Q: A lone tyrosine stands out in a largely acidic and aliphatic patch on the target, a peptidase C39-like domain-containing protein from Clostridia. The binder is a nanobody, numbered sequentially along its chain.

Target: MKTRKEARNMKDYKFYCQLDYEHVPYVSPTSPNGNLSNNGCGPISMTMILENLLGIDFPPEEGGKFAKAAGAREGFGTNFYILADKMVEHFPLDCIVTEDAEEMIEFMRAGKGMVVANTYGDRDDYIGVFSNGGHYVVVAEATGDEIGVLDPMYKEGSGRFEIPGRKGKVRMEGNVAFADYRVLKMDCRERPFFLFSKREEK

Starting nanobody: QVQLVETGGGLVQAGGSLRLSCATSGFTFRLRRLGWYRQAPGKERELVASIKHDGSTNYADSVKGRFTISRDNAKNTISLEMNSLKPDDTAVYYCNIILSRSRPYDNWGQGTQVTVSS

How do they meet?

A: All structures and binding outcomes here are computed by a model, and none is measured experimentally. The site includes a target strand from Asp94 to Thr98, flanked by helices carrying Tyr81, Asp85 and Glu89 on one side and Glu103 and Glu106 on the other. The nanobody's CDR1 loop lies along that strand, with CDR2 and CDR3 nearby. Each step makes replacements in the parent, the best nanobody so far, and is compared with it.

Q: What do Leu31→Phe and Arg32→Val do in CDR1?

A: Predicted binding is far weaker. In the parent, Leu31 packs against the target's Cys95 and Val97, and Arg32 forms a salt bridge with target Glu99. The variant has no reliable pose. Added bulk or lost charge could be responsible, but the pair cannot be separated.

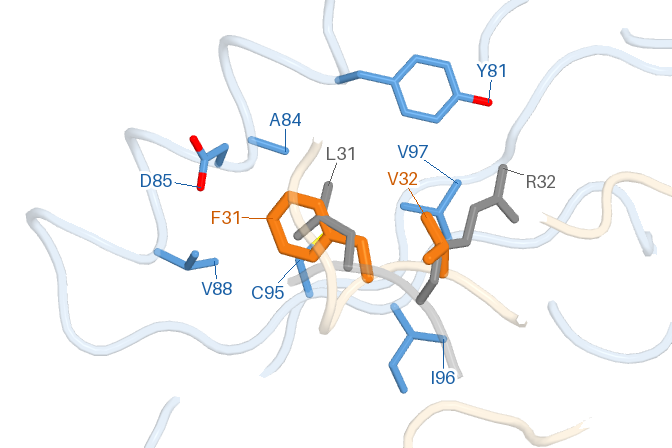
Leu31→Phe and Arg32→Val near target Cys95 and Val97, with old side chains gray, new ones orange and target residues blue. The close-ups each come from a single predicted structure, whose polar contacts are dashed; the discussion ignores those that don't recur across predictions.

Q: And Leu31→Ile alone?

A: It ranks far lower. Leucine's packing and its backbone hydrogen bond with target Val97 give way to an uncertain placement. Isoleucine is just as hydrophobic but branches closer to the backbone, so shape may matter in this parent.

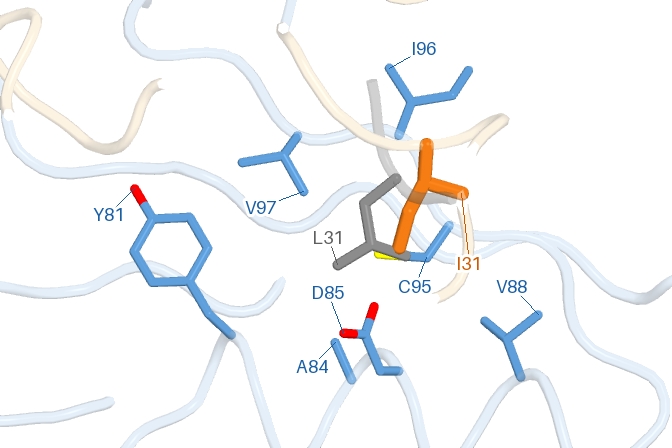
Leu31→Ile beside target Tyr81, Cys95 and Val97.

Q: What about Arg32→Val with Ser100→Trp in CDR3?

A: The pair is much less likely to bind, by the model, which finds no dependable pose. Valine cannot keep the salt bridge to target Glu99, and tryptophan puts a large ring where a small serine rests against target Asp100. Either could hurt.

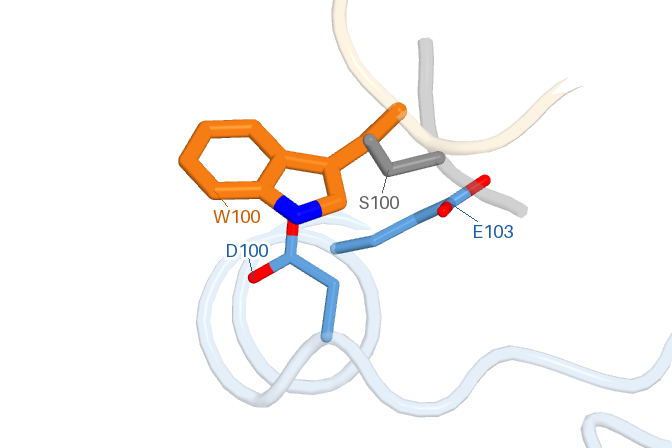
Ser100→Trp near target Asp100 and Glu103, with the variant laid onto the parent's pose.

Q: How does Leu31→Met fare with Leu99→Asn in CDR3?

A: Together they are predicted to weaken binding greatly. Methionine is a more flexible partner for target Cys95 and Val97, while asparagine replaces a leucine that only grazes target Thr98 and Glu103. No clear pose remains to show which matters.

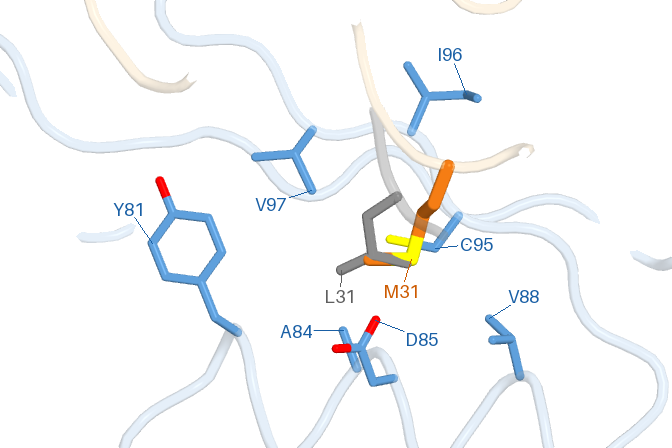
Leu31→Met beside target Cys95 and Val97.

Q: Suppose Leu31→Ile comes with Arg33→Ile.

A: This ranks lower, though it keeps a pose. Ile31 retains the strand contacts and adds target Tyr81. Ile33 still packs against target Ile96 but loses arginine's salt bridge to target Glu103. The drop is smaller than with Leu31→Ile alone, so that lost charge is not a simple explanation.

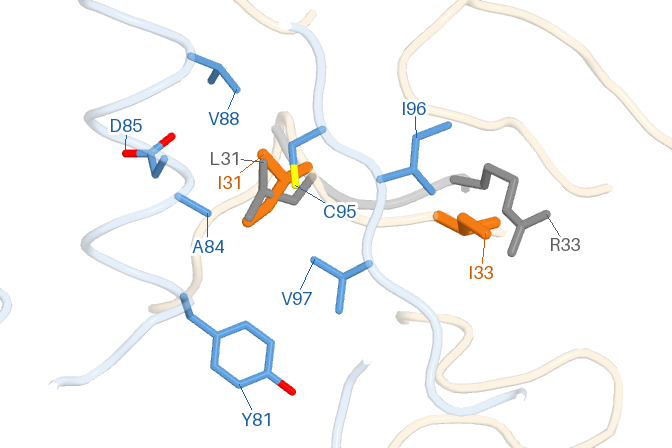
Leu31→Ile and Arg33→Ile near target Tyr81, Ile96 and Val97.

Q: What of Arg30→Met and Arg33→Tyr?

A: They are predicted to be very harmful, and the placement becomes unreliable. The parent's arginines pair with target Asp85 and Glu103, on opposite sides of the strand. Removing both positive charges plausibly costs much of the attraction to this acidic surface.

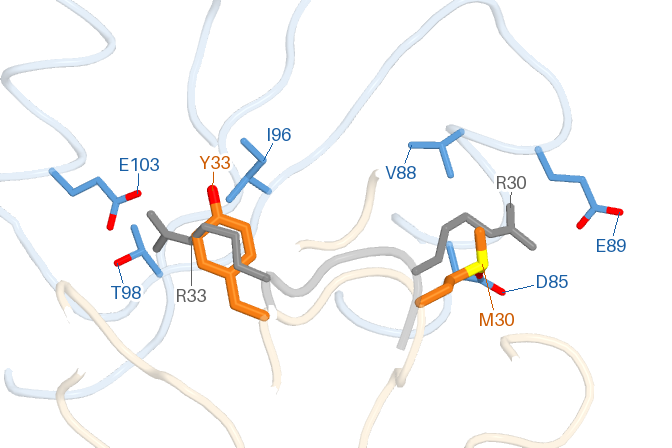
Arg30→Met and Arg33→Tyr near target Asp85, Ile96 and Glu103.

Q: And Arg33→Tyr with Arg101→Gly?

A: Predicted binding again falls steeply, with no trustworthy pose. CDR1's Arg33 and CDR3's Arg101 reach Glu103 and Glu106 on the same target helix. Neither new residue can form a salt bridge, which may leave that helix unanchored.

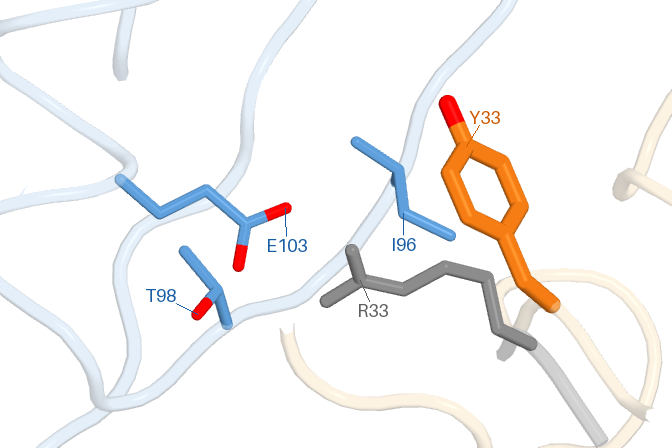
Arg33→Tyr near target Ile96, Thr98 and Glu103.

Q: What happens with Lys52→Trp in CDR2 and Ser100→Gly?

A: The design ranks higher and becomes the parent. Lys52 has no steady contact, whereas tryptophan packs against target Ile96, which Arg33 now releases. Gly100 only brushes the target. The nanobody's Leu31 also gains target Ala84 and Asp85, and its Arg32 hydrogen-bonds to target Tyr81. Covering a hydrophobic side chain with a broad ring could help, as could a more flexible CDR3, but neither replacement is isolated.

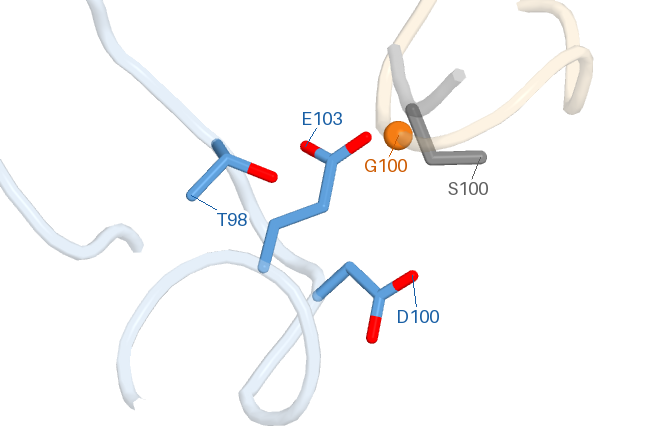
Ser100→Gly near target Thr98, Asp100 and Glu103.

Q: On this parent, what does Arg30→Ile do?

A: It is far less likely to bind, by the model. Arg30 here forms salt bridges with target Asp85 and Glu89 and lies against Val88. Isoleucine offers a hydrophobic surface without the reach or charge, which probably explains why no firm pose emerges.

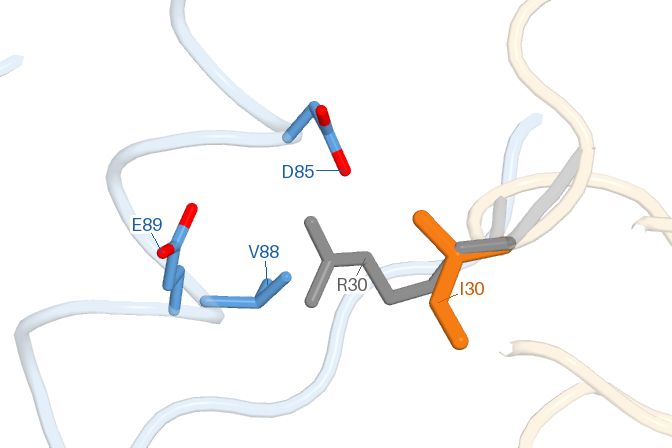
Arg30→Ile near target Asp85, Val88 and Glu89.

Q: And Leu31→Gly?

A: Predicted binding is much weaker, and the pose is uncertain. Leucine sits between the target's helix, at Ala84, Asp85 and Val88, and its strand, at Cys95 and Val97. Glycine would leave that space empty and loosen the loop.

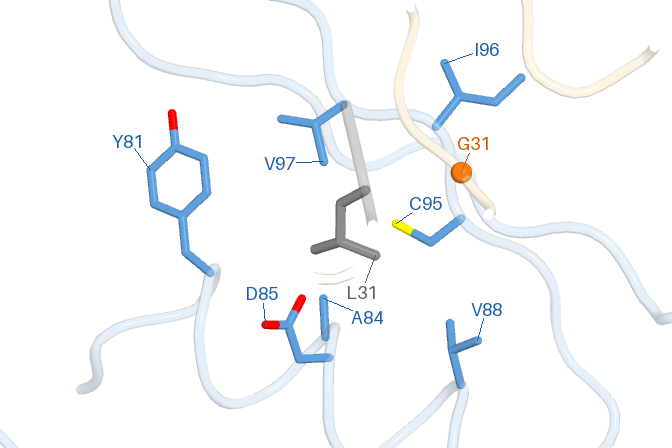
Leu31→Gly among target Ala84, Val88, Cys95 and Val97.

Q: What does Arg101→Gln do?

A: It ranks far lower, with no convincing pose. Arg101 forms salt bridges with target Asp100 and Glu106. Glutamine is polar but shorter and neutral, so hydrogen bonding alone seems insufficient in this acidic cluster.

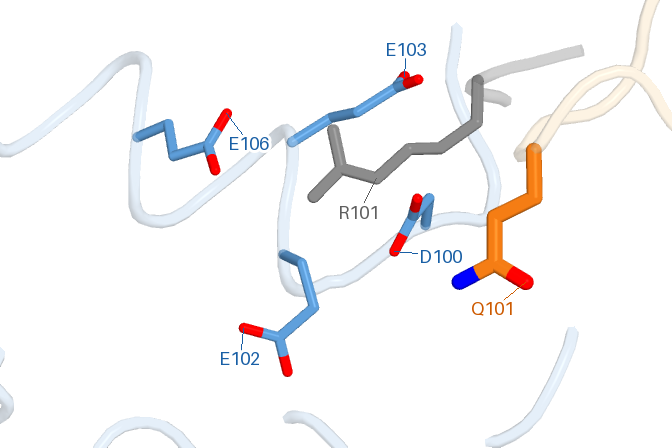
Arg101→Gln near target Asp100, Glu103 and Glu106.

Q: How about Leu31→Pro?

A: The model predicts a large loss of binding and cannot place the nanobody reliably. Leu31 pairs its backbone with that of target Val97. Proline lacks an amide hydrogen and restricts the backbone, so it may disrupt both this pairing and the nearby packing.

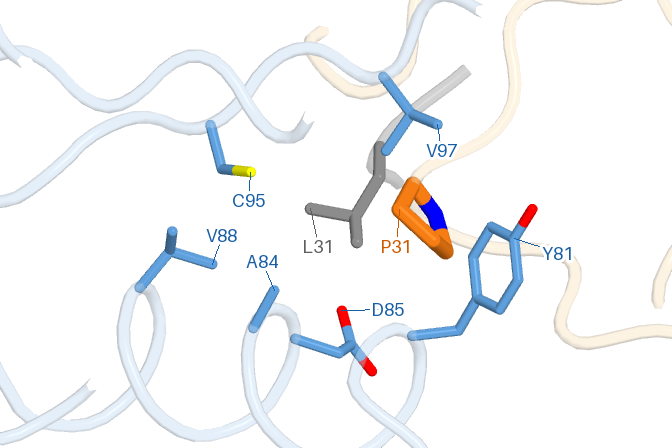
Leu31→Pro near target Val88, Cys95 and Val97.

Q: What about Arg33→Tyr by itself?

A: It is predicted to be very harmful, leaving no settled pose. In this parent, Arg33's contact is the salt bridge to target Glu103. Tyrosine removes the charge and adds a rigid ring. The milder result with Ile33 earlier suggests that shape may count too.

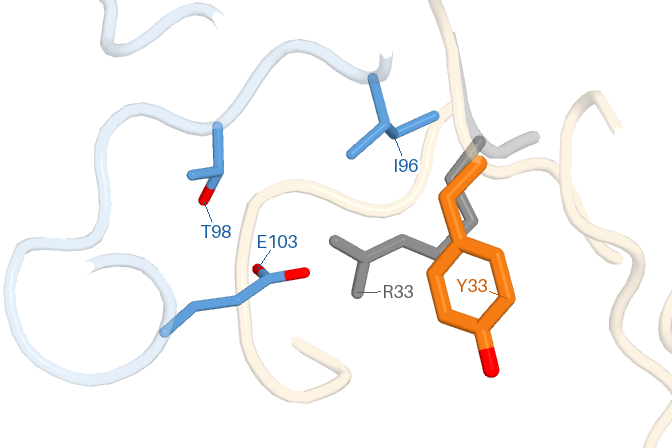
Arg33→Tyr beside target Ile96, Thr98 and Glu103.

Q: What follows from Arg30→Lys with Leu31→Ile?

A: The variant ranks far lower, although it holds a pose. Lys30 touches target Asp85 and Val88 but makes none of arginine's salt bridges. Ile31 keeps the strand contacts and loses those to the helix. Lysine preserves the charge, yet its smaller tip may be unable to span Asp85 and Glu89.

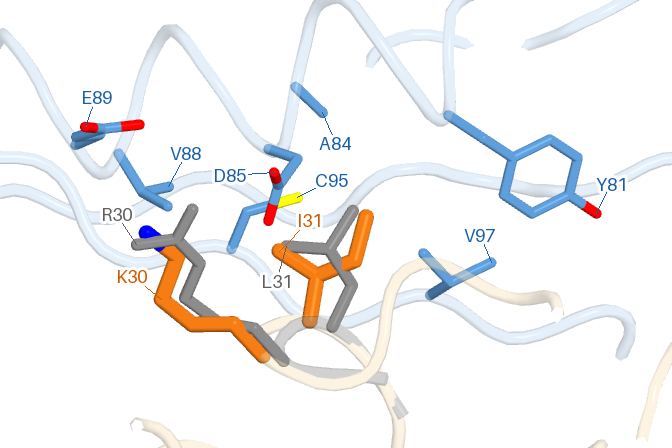
Arg30→Lys and Leu31→Ile near target Asp85, Glu89 and Val97.

Q: And Leu99→Gly?

A: Predicted binding weakens greatly. The backbone of the nanobody's Leu99 hydrogen-bonds to target Thr98 and Glu99, whereas glycine merely skims target Glu103. In CDR1, Leu31 also loses target Ala84 and Asp85. Glycine has the same backbone bonding groups, so leucine's side chain probably helps hold them in position.

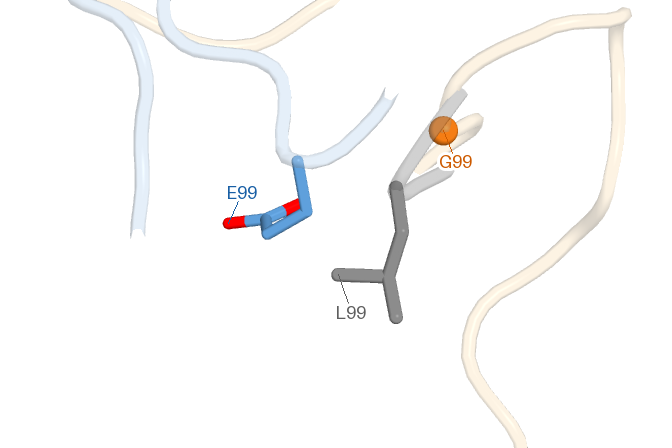
Leu99→Gly beside target Glu99.

Q: What does Arg32→Thr change?

A: It is less likely to bind, by the model. Arginine hydrogen-bonds to target Tyr81, packs against Val97 and pairs with Glu99, while threonine hardly reaches target Ile96. The nanobody's Arg103 takes over the bridge to Glu99, which may cushion the loss.

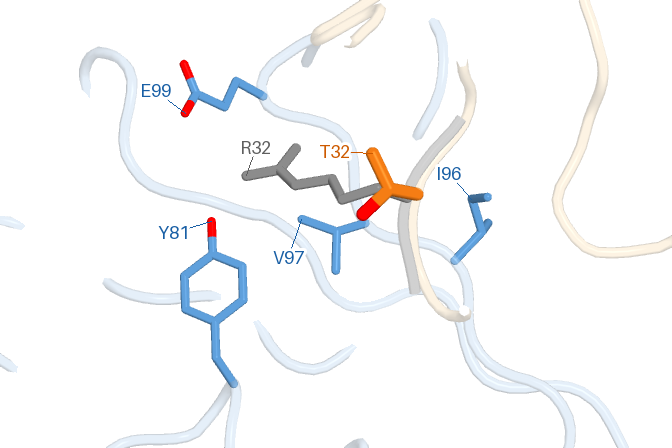
Arg32→Thr near target Tyr81, Ile96, Val97 and Glu99.

Q: What does Leu31→Ile alone do on the current parent?

A: It is predicted to strengthen binding, and is carried forward. Ile31 trades target Ala84, Asp85 and Val88 for Tyr81, keeping Cys95, Val97 and the backbone hydrogen bond. The nanobody's Arg32 releases target Tyr81 and Glu99, and its Arg103 picks up Glu99.

The same replacement ranks far lower on the starting nanobody, so its effect depends on Trp52, Gly100 or both, though the contacts do not show why. This step also points to lysine as the harmful member of the Arg30→Lys pairing.

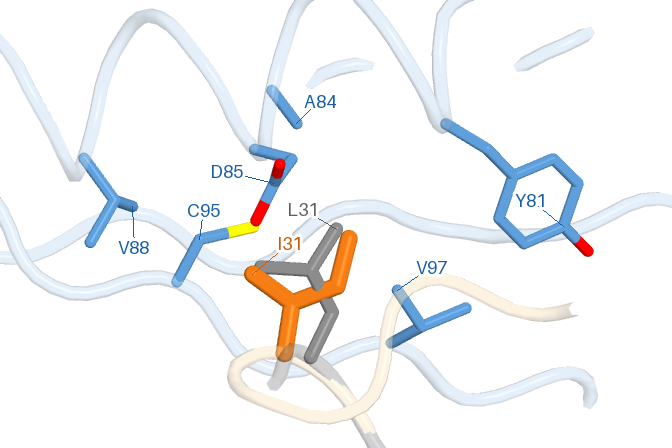
Leu31→Ile beside target Tyr81, Cys95 and Val97.

Q: And Arg32→Leu with Leu99→Gln?

A: The pair ranks far lower and has no reliable pose, so the parent stays. Arg32 now just packs against target Val97, while the nanobody's Leu99 rests on target Glu99 and keeps its backbone hydrogen bonds. Either replacement might unsettle the fit along the strand.

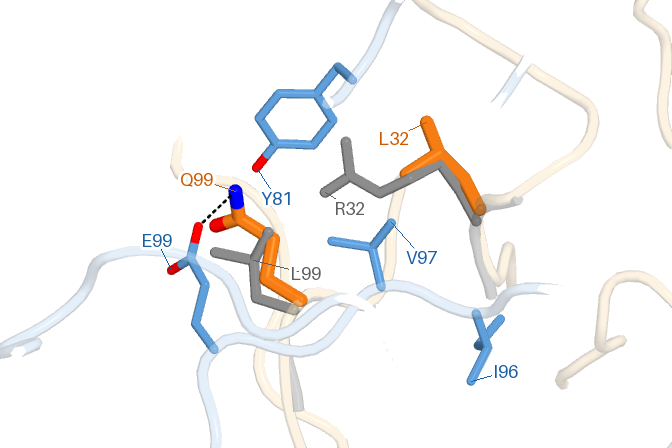
Arg32→Leu and Leu99→Gln near target Val97 and Glu99.

Q: Which design is best overall?

A: The one carrying Leu31→Ile, Lys52→Trp and Ser100→Gly. It ranks far higher than the start, and the model is confident of its interface.

Final nanobody: QVQLVETGGGLVQAGGSLRLSCATSGFTFRIRRLGWYRQAPGKERELVASIWHDGSTNYADSVKGRFTISRDNAKNTISLEMNSLKPDDTAVYYCNIILGRSRPYDNWGQGTQVTVSS

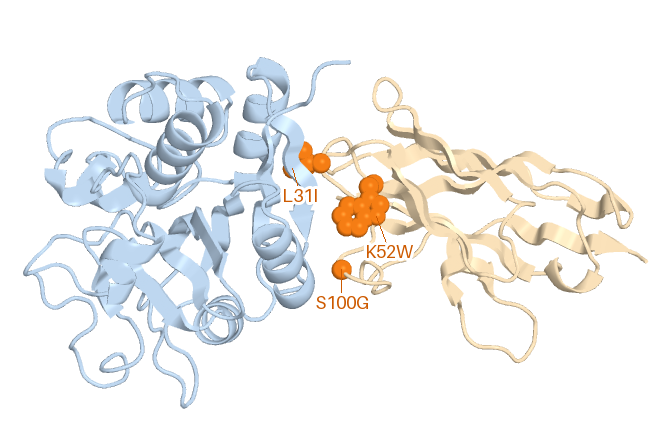
The final complex, with the target pale blue, the nanobody pale orange and side chains that differ from the start as orange spheres.

Q: What does this target want from a binder?

A: The predictions favor hydrophobic packing and backbone pairing along its strand, with arginines reaching the acids on either side. Nanobody position 31 suits a branched aliphatic residue against target Cys95 and Val97, with isoleucine preferred once Trp52 and Gly100 are present. Trp52 and His53 cover target Ile96, and Leu99 appears to steady CDR3 against target Thr98 and Glu99.

Arginine is favored at nanobody position 30 for target Asp85 and Glu89, at 33 for Glu103, and at 101 for Asp100, Glu103 and Glu106. The nanobody's Arg32 packs against target Val97, and its Arg103 pairs with target Glu99.

The predictions argue against glycine or proline at 31, glycine at 99, threonine at 32, tyrosine at 33 and glutamine at 101. At 30 they disfavor isoleucine and even lysine, which keeps the charge.